# Mutating a minibinder against the thioesterase THEM4

The target is acyl-coenzyme A thioesterase THEM4 from Nocardia.

Target sequence: MTETLTQRGTSDEARNSLPPHHGNCFGCGPGNRSGLGVEFLGDGDEVVGELVLDRRHEGAPGLAHGGAVSAALDEAAGAVLIPHGLPAVTAQLNITFSQPIPLGRPLLLRARLDRREGRKLHITARVELDGQLAATAEALFIVVAADHFHAYGARPGGIPALGI

Starting binder sequence: GYDLVNISLREGDDRATLFVAVEDDDGNIYAAPRTMPAADLPDPDEAIKAQARAIALELLKREAGVDDDVEIDITVEYAVRLN

Every structure and outcome here is a computed prediction, and none rests on a binding measurement.

## A21->T and P33->K

Binder A21, on strand 2, rests against target G104, while binder P33, on strand 3, lies against target V52. With both mutated, the variant is superior by the score and becomes the parent sequence.

T21 adds a hydrogen bond to the G104 backbone. K33 hydrogen-bonds to the backbone of target G37, forms a salt bridge with E39 and packs against E50. The binder shifts, and its S8 loses its packing with target P106. A positive side chain plausibly suits these two glutamates, though either mutation could supply the gain.

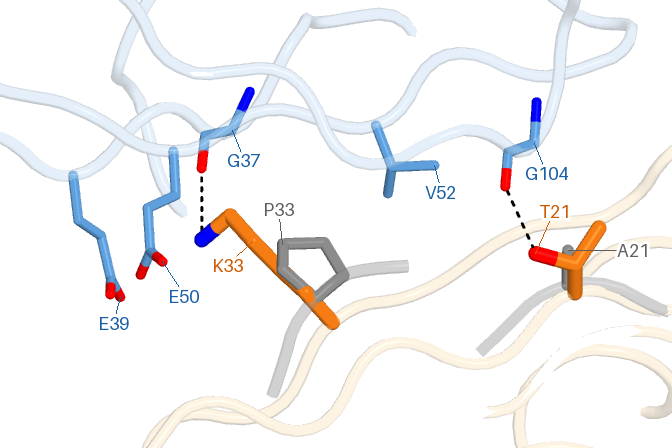
P33->K and A21->T, with old side chains in gray, new ones in orange, and target G37, E39, E50, V52 and G104 in blue. Throughout, dashed lines are the polar contacts of just the one model drawn; the text counts only contacts that most of the models share.

## F19->W and T35->S

On binder strand 2, F19 covers target E50, V52 and P106; on strand 3, T35 hydrogen-bonds to target E39. This variant is expected to be a much weaker binder than the parent sequence.

W19 touches the same three residues, but S35 has no stable partner. The larger ring may fit less well, or the lost contact with E39 may matter.

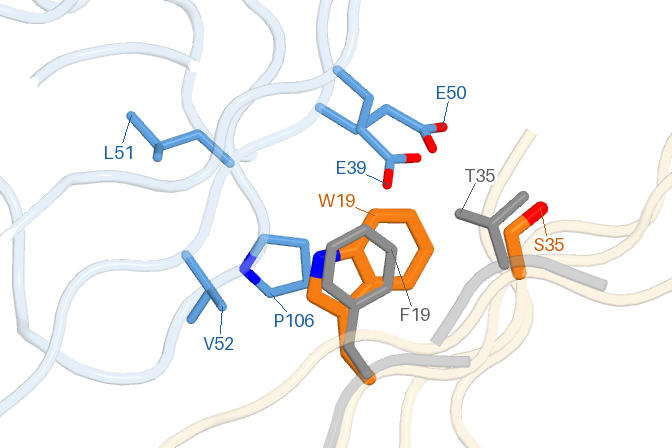
F19->W and T35->S beside target E39, E50, V52 and P106.

## A32->M and T35->H

Both sites lie on binder strand 3, where A32 grazes target V52 and T35 bonds to target E39. The variant is predicted to bind more strongly, and both mutations enter the parent sequence.

M32 still only grazes V52, whereas H35 packs against target E39 and E50. Binder R15 also gains a hydrogen bond to the E39 backbone. A polar ring may cover this acidic patch better than threonine, but its effect cannot be separated from that of methionine.

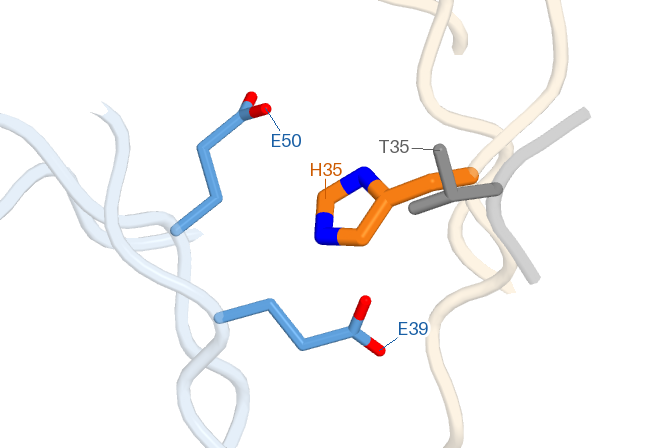
T35->H with target E39 and E50.

## R15->N and E63->Q

From strand 2, binder R15 bonds to the backbone of target E39, leans on L41 and forms a salt bridge with E50. Binder E63, on helix 1, just reaches target R33 and R56. By the score, the variant is far inferior.

Q63 hydrogen-bonds to target D54 and R56, but N15 holds no lasting contact, the pose shifts, and binder H35 leaves target E39. Short, neutral asparagine probably cannot replace arginine's reach and charge.

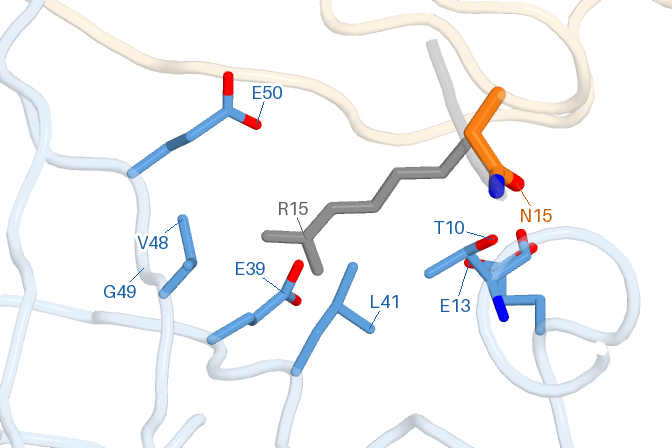
R15->N near target E39, L41 and E50.

## R10->N and I29->T

Binder R10, on strand 1, forms another salt bridge with target E50. On strand 3, binder I29 packs against target D54 and L103 and shares a backbone-to-backbone hydrogen bond with R55. Much weaker binding is expected after these mutations.

The variant cannot be placed reliably on the target, so its contacts are unknown. Removing a charge pair and shrinking a hydrophobic side chain could each be costly.

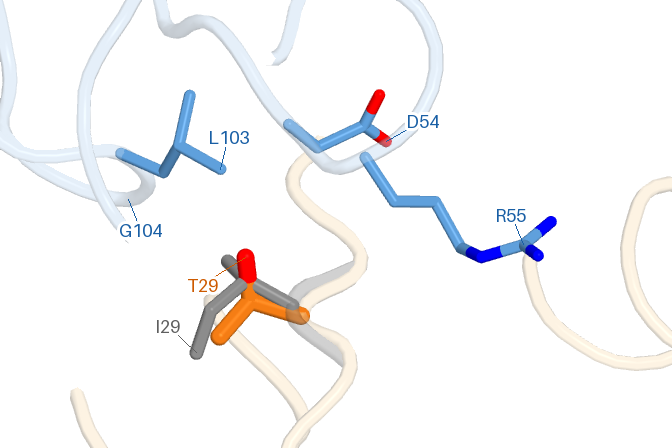
I29->T overlaid on the parent's pose, with target D54, R55, L103 and G104.

## K33->R and E63->V

Binder K33 engages target G37, E39 and E50, while binder E63 skims target R33 and R56. The variant is inferior by the score, so the parent sequence stays.

R33 of the binder keeps the G37 hydrogen bond and E39 salt bridge, but packs against target E39 and V52 instead of E50. V63 makes no steady contact, and binder Y30 gains a hydrogen bond to target R55. Arginine's broader tip may fit less well, or the binder may miss a negative charge near the target's arginines.

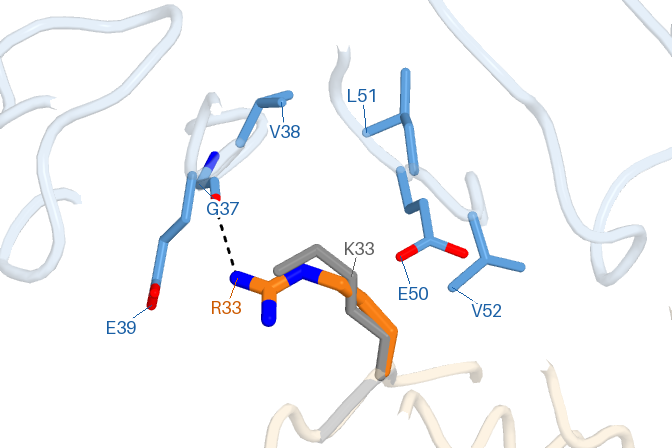
K33->R among target G37, E39, E50 and V52.

## R15->Y and K33->Y

Tyrosines replace binder R15, which contacts target E39, L41 and E50, and binder K33, which contacts target G37, E39 and E50. The result is far inferior by the score.

No dependable pose emerges. Tyrosine can donate a hydrogen bond but carries no positive charge, so losing two partners for the glutamates is a likely cause.

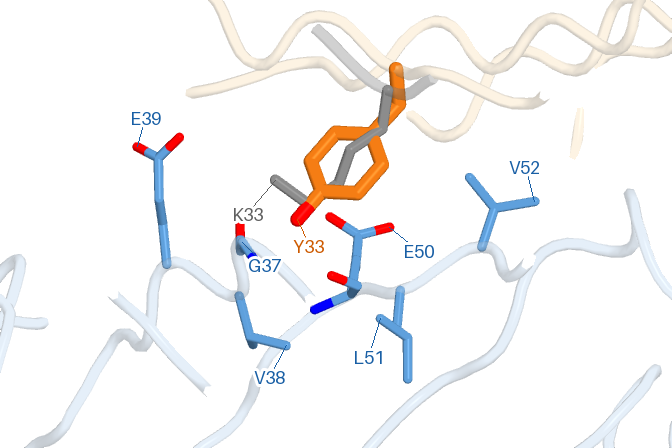
K33->Y superimposed on the parent's pose, near target G37, E39, E50 and V52.

## F19->H and T21->S

These neighbors on binder strand 2 meet adjoining target surfaces: F19 lies over E50, V52 and P106, and T21 bonds to and packs against G104. The variant is expected to bind far more weakly.

Its placement is uncertain. Histidine is smaller and more polar than phenylalanine, and serine lacks threonine's methyl group, so reduced nonpolar packing may be responsible.

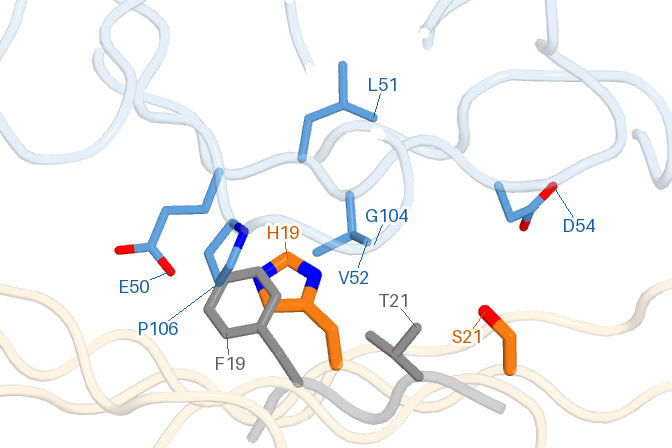
F19->H and T21->S with target E50, V52, G104 and P106.

## D14->N and N28->T

Binder D14, in a loop, brushes the target's R15 and L41, and binder N28, on strand 3, brushes target R55. The variant is about level with the parent sequence by the score and is not carried forward.

N14 hydrogen-bonds to target E13, and T28 packs against R55. Binder K33 also meets target L51, and binder E63 pairs with target R55. These added contacts bring no evident benefit, so a longer contact list need not mean a better design.

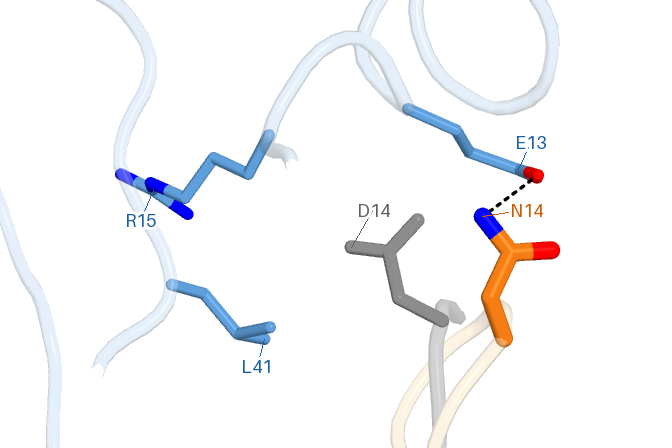
D14->N beside target E13, R15 and L41.

## R10->E and L82->F

Binder R10 pairs with target E50, and the binder's loop residue L82 rests on target P106. The score places this variant far below the parent sequence.

E10 hardly reaches E50, F82 has no stable contact, and binder T17 loses its hydrogen bond to E50. A salt bridge appears between binder R81 and target D130. Repulsion from E50 is a reasonable inference, and both variants lacking R10 fare badly, although each carries a second mutation.

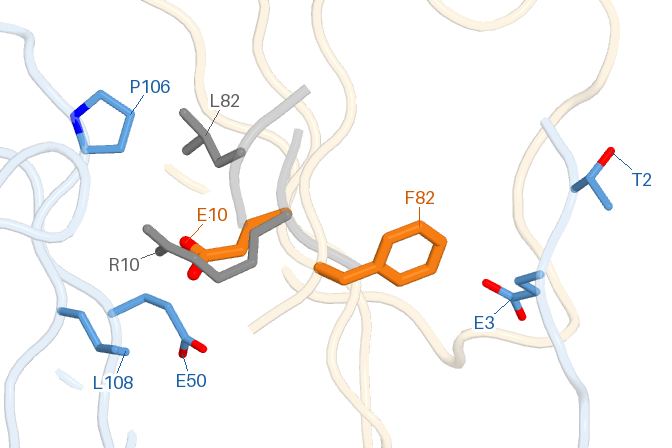
R10->E and L82->F near target E50, P106 and L108.

## R15->M and E63->F

Hydrophobic residues replace binder R15, the partner of target E39, L41 and E50, and binder E63, at the edge of target R33 and R56. A much weaker binder is expected.

The complex has no trustworthy pose. Methionine is long but cannot form a salt bridge, so, as with asparagine and tyrosine, the missing charge at position 15 is a plausible cause.

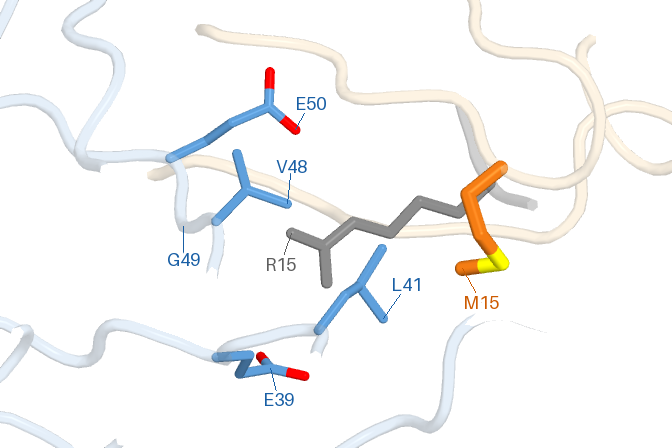
R15->M laid over the parent's pose, with target E39, L41 and E50.

## S8->L and M32->L

Binder S8, on strand 1, makes only glancing contact with target P106, as binder M32 does with target V52. The double leucine variant is far inferior by the score.

It yields no reliable pose, and such faint original contacts do not explain the size of the loss.

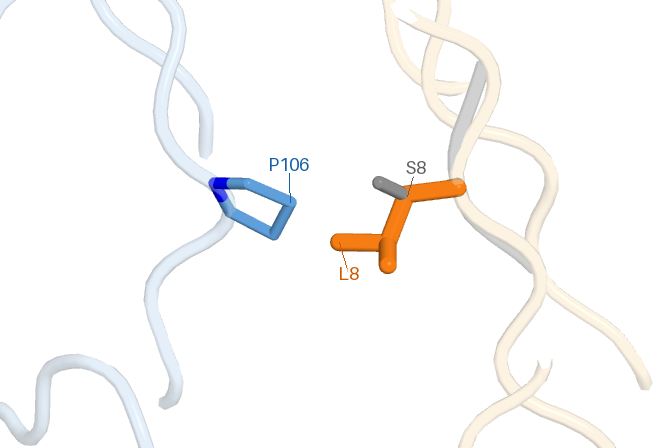
S8->L placed on the parent's pose beside target P106.

## S8->Q and Y30->F

Binder S8 sits at the fringe of target P106, and binder Y30, on strand 3, packs against target R55. This variant is expected to be a weaker binder.

F30 keeps the R55 contact, and binder D14 settles against target L41. Q8 now packs against P106, while binder L82 loses that contact. A larger residue at position 8 might crowd this spot, which would also fit the leucine variant, but losing the tyrosine hydroxyl could contribute.

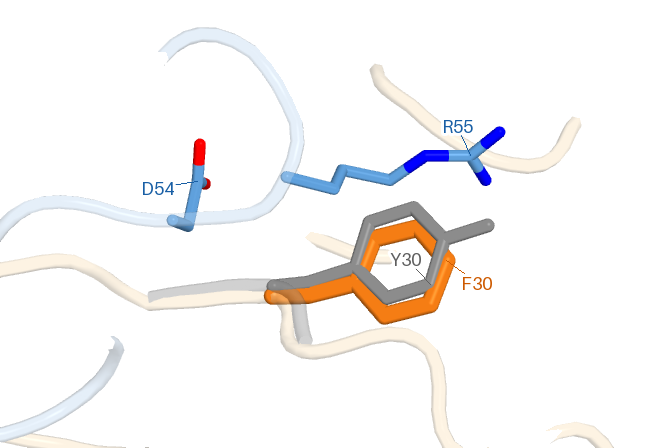
Y30->F with target D54 and R55.

## N6->R and E77->P

Neither binder N6, on strand 1, nor binder E77, in a loop, has a steady contact with the target. The variant is superior by the score and becomes the parent sequence.

R6 packs against target R105 despite their like charges, and P77 remains without a partner. Arginines can stack their flat guanidinium groups, and proline can stiffen a loop. Either might help, but the contacts do not settle the cause.

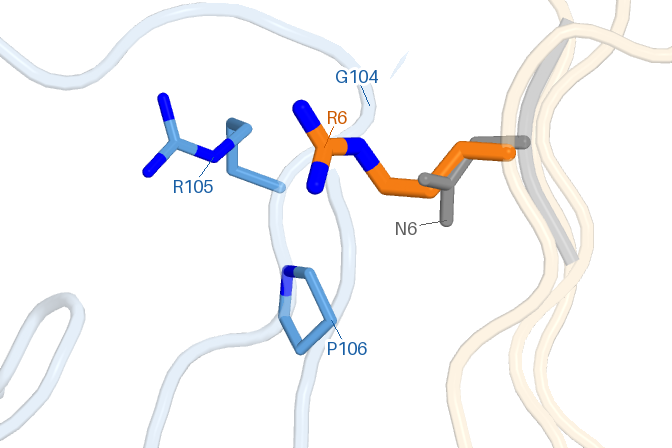
N6->R next to target G104, R105 and P106.

## K33->L and A39->Q

In this parent sequence, binder K33 bonds to the backbone of target G37 and packs against E50, though its salt bridge with target E39 is no longer seen. Binder A39, in a loop, has no regular partner. The variant is predicted to be a far weaker binder.

No pose can be assigned with confidence. Leucine offers neither a side-chain hydrogen bond nor a positive charge, which may explain why variants with leucine or tyrosine here fare worse than the one with arginine.

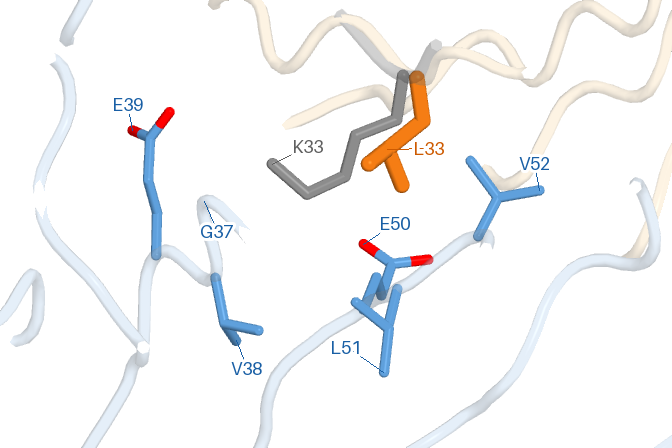
K33->L overlaid on the parent's pose, among target G37, E39, E50 and V52.

## T21->I and R62->E

Binder T21 hydrogen-bonds to the backbone of target G104. On helix 1, binder R62 packs against target R33 and makes a backbone hydrogen bond with it, close to the like charges of target R33 and R56. By the score, the variant is greatly inferior.

Its binding geometry is unresolved. Glutamate looks complementary to the arginines, but it may sacrifice packing, and isoleucine removes the hydroxyl at position 21. Either loss could outweigh any electrostatic benefit.

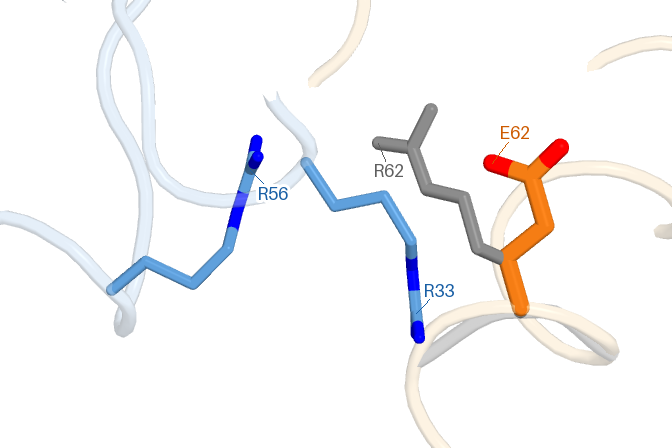
R62->E superimposed on the parent's pose, with target R33 and R56.

## D14->T and A31->V

Binder D14 lightly touches target E13. Binder A31, on strand 3, lies against target V52 and makes a backbone hydrogen bond to D54. The variant is expected to bind much more weakly.

No convincing pose is found. Because position 14 accepts asparagine in an earlier variant, suspicion falls on branched valine crowding a close-fitting strand, although threonine is not ruled out.

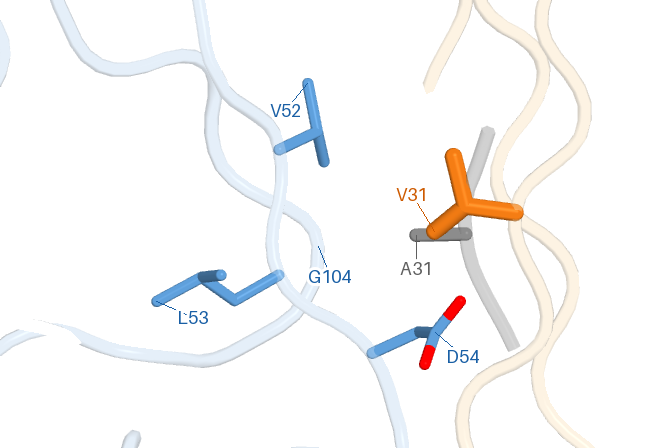
A31->V near target V52, L53, D54 and G104.

## The final design and what the target favors

The best design carries N6->R, A21->T, A32->M, P33->K, T35->H and E77->P. It is far superior to the start by the score, and its interface is predicted with confidence.

Final binder sequence: GYDLVRISLREGDDRATLFVTVEDDDGNIYAMKRHMPAADLPDPDEAIKAQARAIALELLKREAGVDDDVEIDITVPYAVRLN

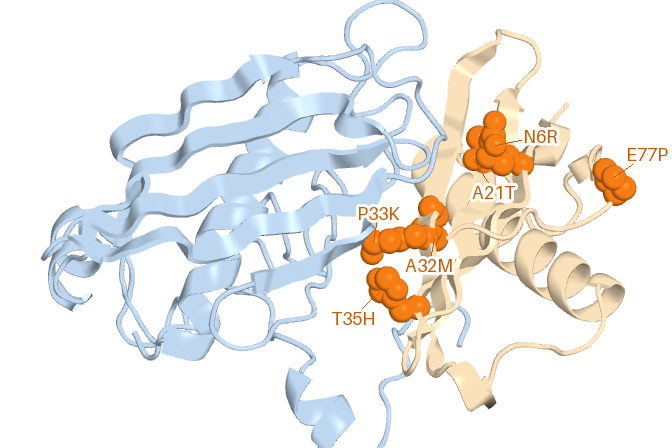
The whole final complex, with the target pale blue, the binder pale orange and side chains that differ from the start as orange spheres.

The predictions favor a binder sheet that surrounds target E39 and E50 with positive and polar side chains. Binder R10 and R15 form salt bridges with E50, T17 hydrogen-bonds to it, and H35 covers both glutamates, while K33 reaches the backbone of target G37.

Beside this acidic patch, they favor closely fitted packing: binder F19 on target V52 and P106, a small A31 against V52, and L82 on P106. Binder T21 offers a hydroxyl to target G104, and binder I29 and Y30 supply hydrophobic and aromatic surface around target D54, R55 and L103. At the margins, binder R6 and R62 are tolerated beside target arginines, and binder E63 pairs with target R33.

Since the mutations come in pairs, lessons about single positions remain inferences. With that limit, the predictions argue against removing positive charge at binder positions 10, 15 and 33, enlarging positions 8 and 31, or replacing F19, T21 and I29.